# Fitting a minibinder to a PemK/MazF toxin

A phenylalanine formed the very last residue of the target, an aromatic ring at the tip of the chain and part of the binding site. The target was a type II toxin-antitoxin system PemK/MazF family toxin from Carnobacterium maltaromaticum, and its partner was a 92-residue minibinder.

Target sequence: MYKSKQGDILFINLNPTKGYEQSGIRPVVVVSNDVYNSFSPIRIIAPITNTNREFPLNVKLPDSIKTTGTVICQHIRAVDTEQREATFKEKLPAETLEKILAIVPNLF

Starting binder: SDVEDFKKKYEEIKKAYKKLKKALKKGKKTGNYDEARKTLKKYYKVFAKNMDVNIGYPKKYSNEDLAKLIDAHKDIVKRFGAAYYAEMLEEQ

A model of the two together, with the target as the first chain:
Amino acid sequence: MYKSKQGDILFINLNPTKGYEQSGIRPVVVVSNDVYNSFSPIRIIAPITNTNREFPLNVKLPDSIKTTGTVICQHIRAVDTEQREATFKEKLPAETLEKILAIVPNLF
Amino acid sequence: SDVEDFKKKYEEIKKAYKKLKKALKKGKKTGNYDEARKTLKKYYKVFAKNMDVNIGYPKKYSNEDLAKLIDAHKDIVKRFGAAYYAEMLEEQ
């Protein structure tokens, strides 16, 4: 499905990764830009977890939205959202998305 | 180490993307985008290998859409670079 956009929170079925991460239906944020997103169902996503670990590139979700947790910006993946049957949950507030997107300029 | 492995993945994608941008620039100058299309196919193989995702070759893009797609990948490559540096910091 070509419909998800940058800043969307999706539910997606992720395969087990090597290490301690579990598979299953998990919330993620689309971080890829919408020009890229228009060409295929492939999305660059960052996972949302309930970790309390402090790390400078973790972005906590605001209390104002339904999804809870923290966006782990360093653990991005490319996923086929059509093959994994991703479903839309809600959009991030703009200020939260801006924090996530600003990480790229600050590292280069 | 895991950080060194991620560094190699990022550098391989970055190198492949640089070749793709160069091929696109030549296509814009000459009006012949065959090299850009061939290089995009090679870039996708590198991307799929390193990101563990199955990406199909885009067979029917116009020259304009090809250029838009290649330019949009600049942000994608930067985000993987940022993720690499973040992973390096987390490992410390």

All structures and outcomes here were computed, and none was measured in an assay. Each design was made from, and compared with, the best so far, called the template. Swaps always name binder residues, and the binder's third helix supplied most of the starting interface.

## 1. Val53→Leu/Leu89→Phe

Val53→Leu/Leu89→Phe seemed to hurt predicted binding badly. Val53, in a binder loop, had rested on the target's Ala78 and Val79, while Leu89, in the third helix, had met the target's Phe55. Both swaps added bulk, so crowding was plausible, but the variant had no reliable pose to inspect.

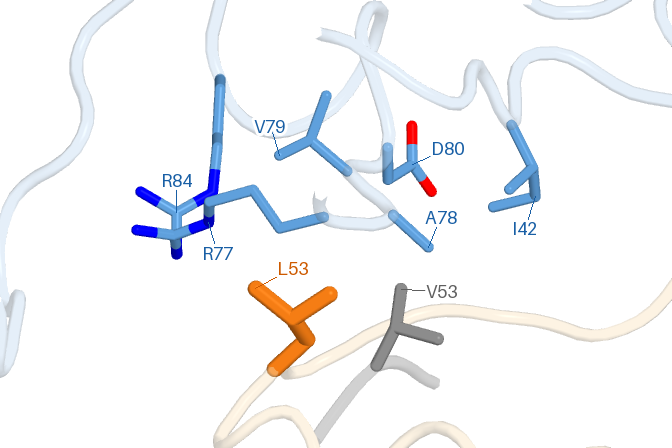
Val53→Leu near target Ala78 and Val79, with the old side chain gray, the new one orange and target residues blue. Here and below, any dashes link polar atoms that lie close in one sampled model; the description keeps to bonds found in a majority of the models.

## 2. Val53→Pro/Phe80→Trp

The sequence containing Val53→Pro/Phe80→Trp was predicted to bind much more loosely. Phe80, in the third helix, had lain against the target's Ile44 and Ile76. Tryptophan needs more room and proline restricts a loop's backbone, but with no dependable placement, neither could be singled out.

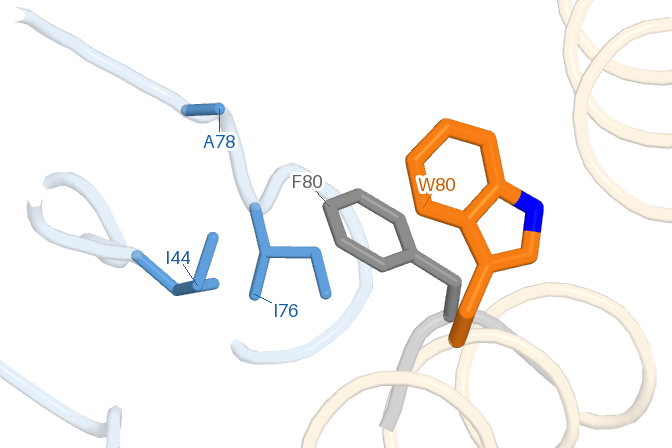
Phe80→Trp, laid onto the earlier design's pose, beside target Ile44, Ile76 and Ala78.

## 3. Tyr61→His/Ala83→Ile

The Tyr61→His/Ala83→Ile change sharply hurt modelled binding. The loop residue Tyr61 had leaned on the target's Phe39, and Ala83, in the third helix, had sat against the target's Gln74 and Ile76. Branched isoleucine may not have fitted where a methyl group did, though the new contacts remained uncertain.

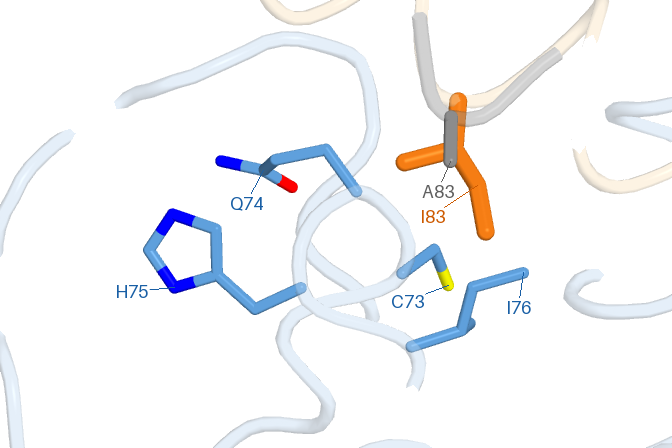
Ala83→Ile, laid onto the earlier design's pose, near target Gln74 and Ile76.

## 4. His73→Asn/Asp75→Glu

Against the template, the His73→Asn/Asp75→Glu variant lost heavily on predicted affinity. In the third helix, His73 had touched the target's Tyr36 and Asp75 had hydrogen-bonded to the target's Asn33. Removing a ring or lengthening an acid could have upset either contact; no trustworthy complex emerged to decide.

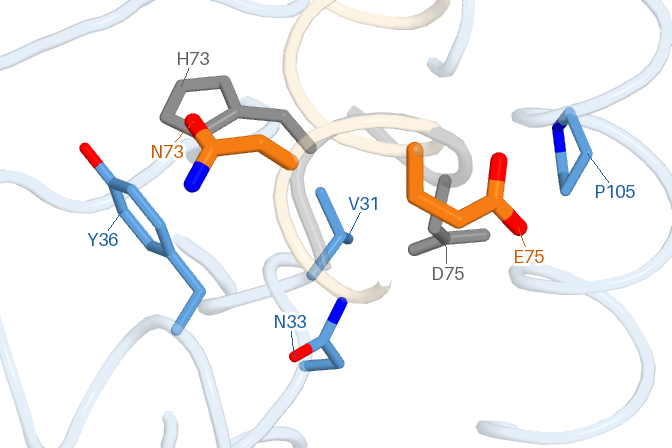
His73→Asn/Asp75→Glu with target Asn33 and Tyr36.

## 5. Asp65→Leu/Ile76→Tyr

Under Asp65→Leu/Ile76→Tyr, the computed interface became far weaker. Along the third helix, Asp65 had adjoined the target's Phe39, and the binder's Ile76 had nestled among the target's Ser32, Tyr36 and Ile44. A tyrosine ring was perhaps too large for that space, although the variant could not be placed with confidence.

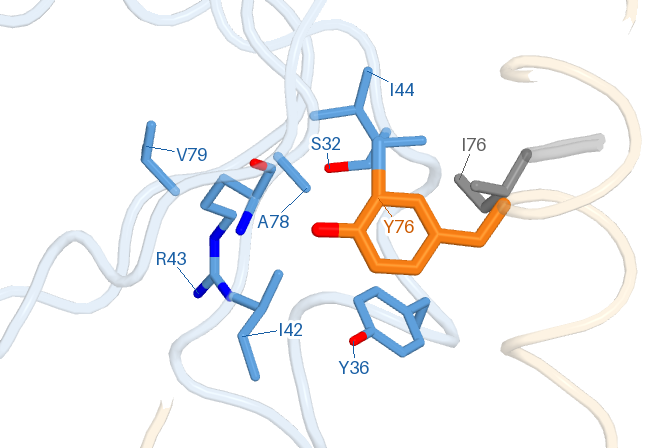
Ile76→Tyr among target Ser32, Tyr36 and Ile44.

## 6. Tyr61→Arg/Ala82→Leu

Swapping in Tyr61→Arg/Ala82→Leu left a much weaker predicted binder, again without a credible pose. Arginine replaced the ring beside the target's Phe39 with a flexible, charged chain. Leucine enlarged a third-helix position that had already reached the target's Val104 and Leu107. Either could have been responsible.

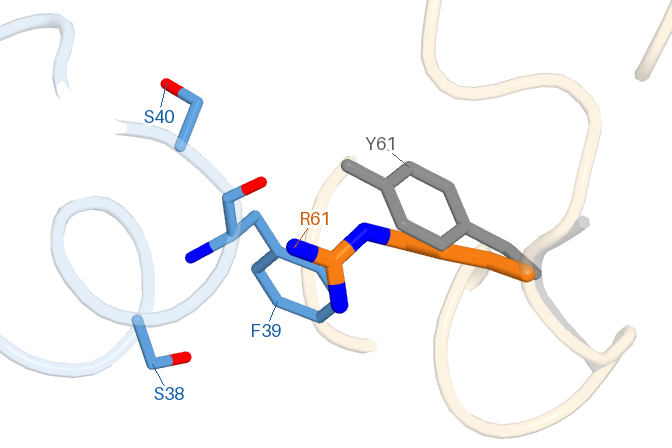
Tyr61→Arg, laid onto the earlier design's pose, beside target Ser38, Phe39 and Ser40.

## 7. Lys74→Met/Arg79→Leu

Lys74→Met/Arg79→Leu seemed to help predicted binding, and this design became the template. Both positions lay in the third helix, but residue 74 made no consistent target contact before or after. Arg79 had lain along the target's Leu101 and Val104; Leu79 kept Val104 and reached the target's Val31 and Ile44 instead of Leu101.

A nonpolar side chain probably suited this greasy patch better than a charge that is costly to remove from water, though a contribution from Met74 could not be excluded. The gain came even though Asp75 lost its hydrogen bond to target Asn33 and Val53 lost contact with target Val79.

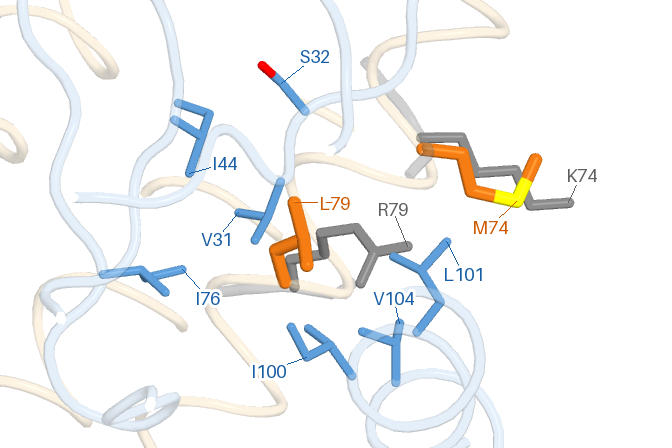
Lys74→Met/Arg79→Leu with target Val31, Ile44, Leu101 and Val104.

## 8. Ala72→Arg/Ala82→Pro

The sequence containing Ala72→Arg/Ala82→Pro bound far more loosely in the prediction and found no reliable pose. Ala72, in the third helix, had pressed against the target's Val35 and Tyr36, with a backbone hydrogen bond to the target's Asn33. Arginine may have blocked that close approach, while proline, lacking an amide hydrogen, may have disrupted the helix.

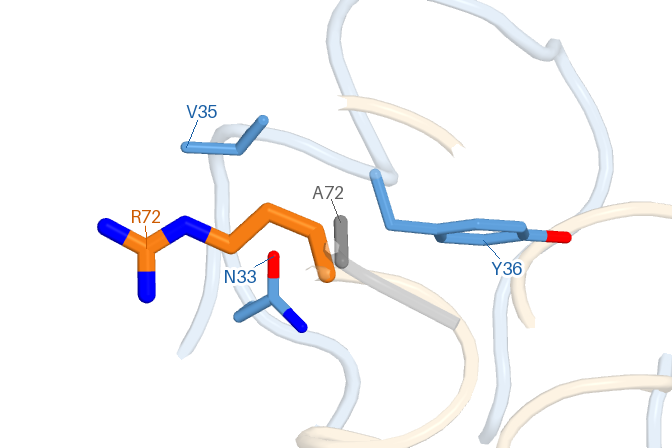
Ala72→Arg, laid onto the earlier design's pose, facing target Asn33, Val35 and Tyr36.

## 9. Ala72→Leu/Phe80→Trp

The Ala72→Leu/Phe80→Trp change greatly hurt predicted binding. It added bulk opposite the target's Val35 and Tyr36, and again opposite the target's Ile44 and Ile76, leaving no convincing complex. Both replacements were hydrophobic, which suggested that matching a surface's chemistry was not enough without matching its shape.

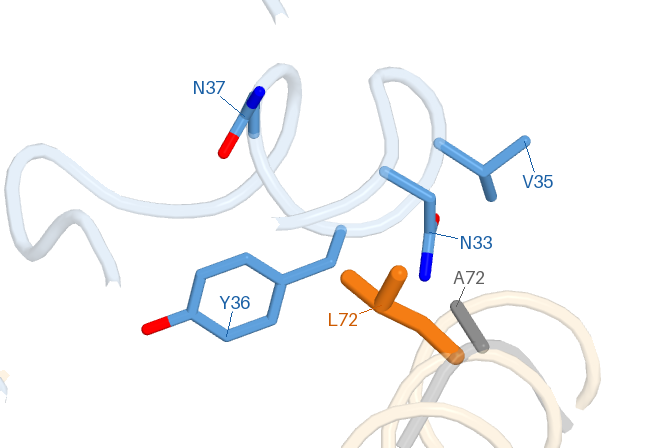
Ala72→Leu, laid onto the earlier design's pose, near target Asn33, Val35 and Tyr36.

## 10. Ala86→Tyr/Glu90→Tyr

Against the template, the Ala86→Tyr/Glu90→Tyr variant roughly tied on predicted affinity and was not kept. Near the end of the third helix, Ala86 had touched the target's Phe55, Leu57 and Gln74; Tyr86 met Leu57 and Ile103. Tyr90 gave up glutamate's salt bridge to target Arg53 and hydrogen bond to target Gln74, lying on the target's Phe55 and Pro56.

Leu79 also lost target Ile44, and Leu89 lost target Phe55. New aromatic packing may have offset these losses.

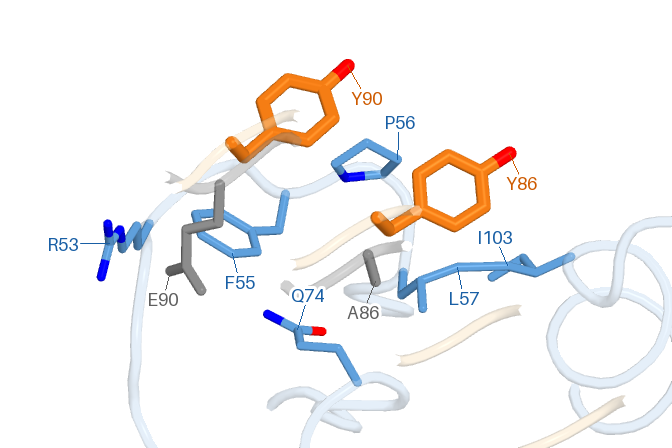
Ala86→Tyr/Glu90→Tyr with target Arg53, Phe55, Pro56, Leu57, Gln74 and Ile103.

## 11. Met51→Gln/Ile76→Val

Under Met51→Gln/Ile76→Val, the modelled interface became far stronger, making this the new template. Gln51, in the second helix, preserved methionine's contact with the target's Ala78 and added a hydrogen bond to its backbone. A strand's free backbone groups are natural partners for a side-chain amide. Val76, one carbon smaller than isoleucine, held the target's Tyr36 and Ile44 but released Ser32.

Elsewhere, the binder's Tyr10, Tyr17 and Leu89 gained the target's Leu107, Phe108 and Leu57, respectively, while Ala83 lost target Ile76. The binder may have settled more comfortably, but the credit could not be divided between the swaps.

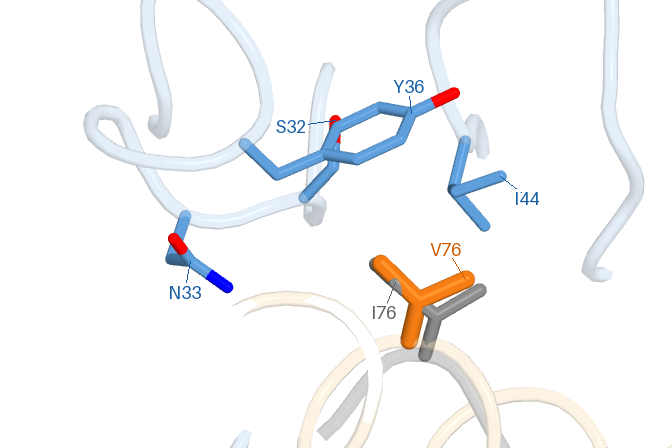
Ile76→Val beside target Ser32, Tyr36 and Ile44.

## 12. Asn54→Pro/Glu87→Arg

Swapping in Asn54→Pro/Glu87→Arg left an about equally good predicted binder, so the template stayed. The loop residue Asn54 had only grazed the target's Ile42, whereas Pro54 rested on the target's Asp80. Position 87, in the third helix, merely brushed the target with either charge, which probably explained why the reversal was tolerated.

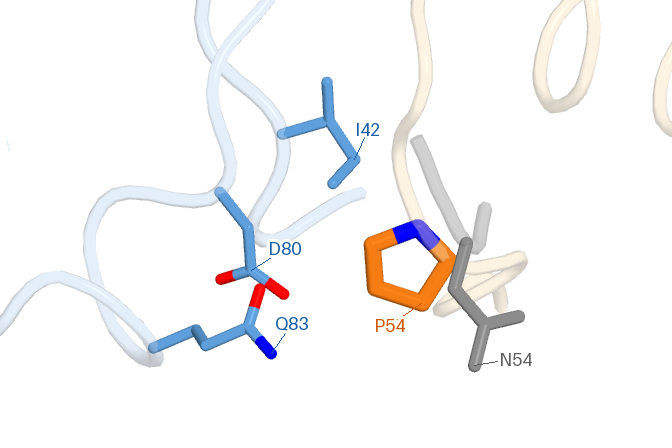
Asn54→Pro near target Ile42, Asp80 and Gln83.

## 13. Asn54→Pro/Leu69→Phe

Asn54→Pro/Leu69→Phe seemed to hurt predicted binding severely. Pro54 again met the target's Asp80, and Phe69, in the third helix, touched the target's Phe39 as leucine had. Some contacts returned elsewhere, but Tyr17 lost target Phe108 and Leu89 lost target Leu57. Since proline had been tolerated in design 12, suspicion fell on the bulkier Phe69.

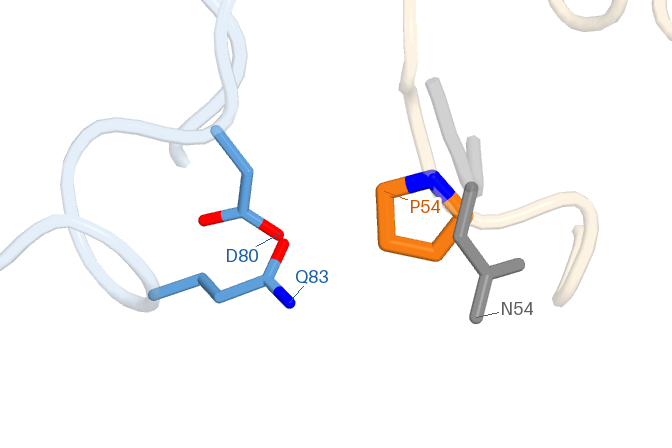
Asn54→Pro beside target Asp80 and Gln83.

## 14. Tyr61→Leu/Ala86→Leu

The sequence containing Tyr61→Leu/Ala86→Leu bound with essentially unchanged predicted tightness and was set aside. Leu61 still reached the target's Phe39, so a ring appeared unnecessary there. Leu86 retained the target's Leu57, Cys73 and Gln74 and added Phe55 and Ile103. That broader packing may have been cancelled as the binder's Tyr10, Lys14 and Lys68 lost the target's Leu107, Phe108 and Phe39, respectively.

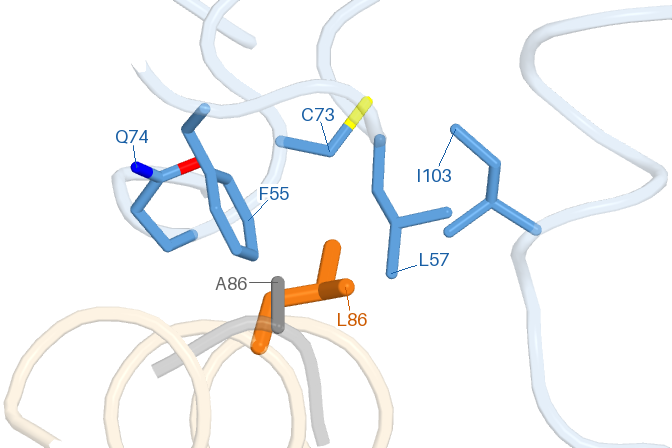
Ala86→Leu among target Phe55, Leu57, Cys73, Gln74 and Ile103.

## 15. Gly56→His/Leu69→Phe

The Gly56→His/Leu69→Phe change hurt computed binding substantially. Binder loop position 56 had no stable target contact in either form. Phe69 touched the target's Tyr36 as well as Phe39, yet the first helix lost its contacts with the target's Leu107 and Phe108. A second large loss with Phe69 suggested that the ring shifted the binder unfavorably, though replacing a flexible glycine could also have mattered.

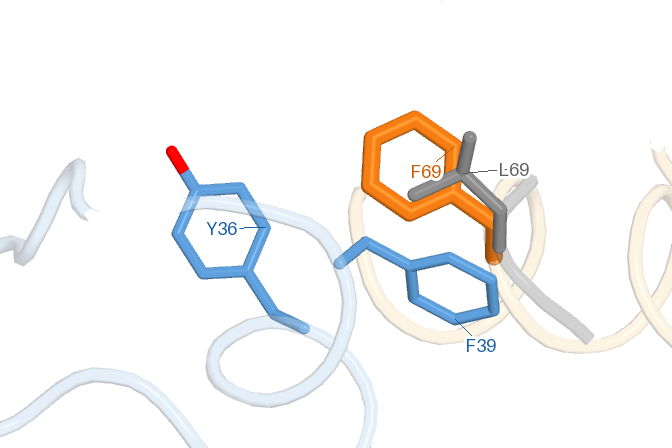
Leu69→Phe against target Tyr36 and Phe39.

## 16. Leu79→Gln/Glu90→Asp

Against the template, the Leu79→Gln/Glu90→Asp variant lost by a wide margin on predicted affinity. Gln79 hydrogen-bonded to the backbone of target Val31 and touched target Val104, but gave up target Ile44. Asp90 kept the salt bridge to target Arg53 and the hydrogen bond to target Gln74, while trading target Phe55 for Pro56. Leu89 lost the target's Phe55 and Leu57. The new hydrogen bond apparently did not repay the lost nonpolar packing.

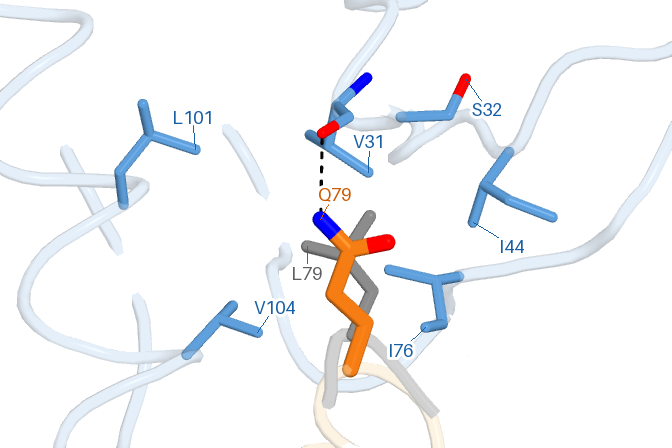
Leu79→Gln near target Val31, Ile44 and Val104.

## 17. Val53→Ala/Leu79→Arg

Under Val53→Ala/Leu79→Arg, the predicted interface became much weaker. Ala53 no longer reached the target's Ala78. Arg79 bonded to the backbone of target Val31 and lay along the target's Ile76 and Val104, but lost target Ile44, as glutamine had. The first helix also let go of the target's Leu107 and Phe108. This fitted a preference for leucine at 79, although shortening Val53 may have shared the blame.

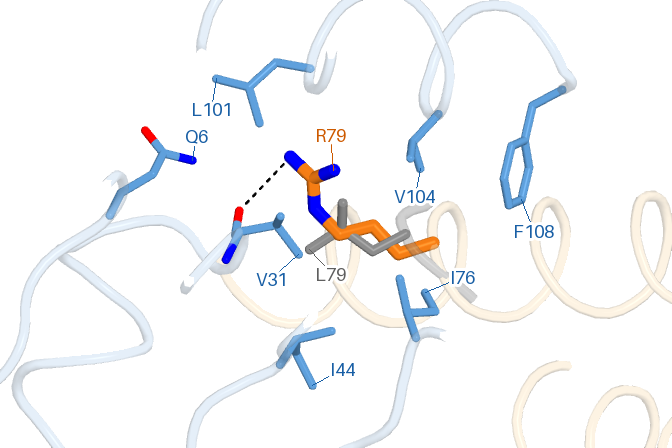
Leu79→Arg with target Val31, Ile44, Ile76 and Val104.

## 18. Asp65→Glu/Ala72→Gln

Swapping in Asp65→Glu/Ala72→Gln left a far weaker predicted binder with no dependable pose. Glutamate lengthened the acid beside the target's Phe39, and glutamine enlarged the residue facing the target's Asn33, Val35 and Tyr36. Charged, nonpolar and now polar replacements for Ala72 had all accompanied large losses, pointing to size, although none was tested alone.

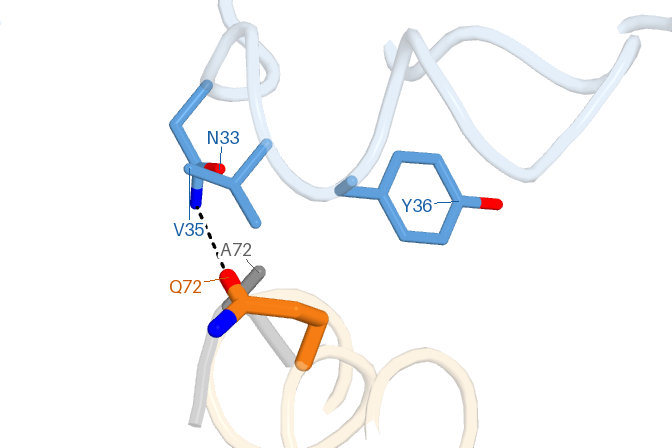
Ala72→Gln facing target Asn33, Val35 and Tyr36.

## What the target wanted from a binder

The best design was number 11, which carried Met51→Gln/Lys74→Met/Ile76→Val/Arg79→Leu. It had a confidently modelled interface and was predicted to bind far better than the start.

Final binder: SDVEDFKKKYEEIKKAYKKLKKALKKGKKTGNYDEARKTLKKYYKVFAKNQDVNIGYPKKYSNEDLAKLIDAHMDVVKLFGAAYYAEMLEEQ

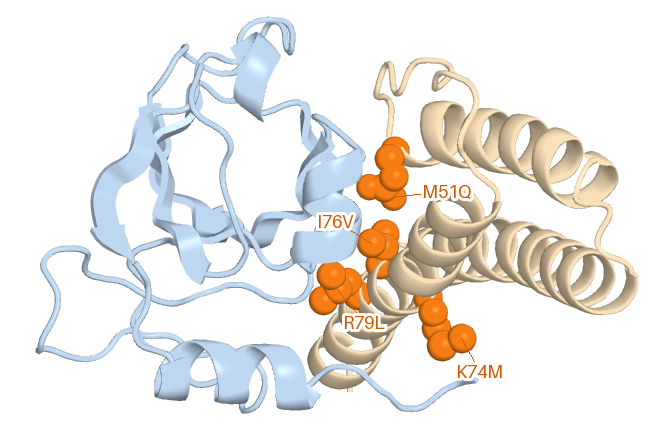
The final complex, with the target pale blue, the binder pale orange and side chains that differ from the start as orange spheres.

The predictions favored a closely fitted, largely nonpolar face on the binder's third helix. Its core was Val76, Leu79 and Phe80, all gathered on the target's Ile44, with Leu79 also covering target Val31. Small Ala72 sat against the target's Val35 and Tyr36, and Leu69 against target Phe39. Alanines at 82 and 83 remained the safer choices.

Outside that helix, the predictions favored Gln51 bonding to the backbone of target Ala78, with Val53 beside it, while the binder's Tyr10, Lys14 and Tyr17 covered the target's terminal Leu107 and Phe108. There was more freedom at binder position 61, which accepted leucine, and at 86, 87 and 90, which accepted larger side chains without a clear gain.

Because every swap came paired, the warnings were inferences. The predictions argued against extra bulk at binder positions 69, 72, 76 and 80, against replacing Val53, and against polar or charged side chains at 79, even those able to form a new hydrogen bond.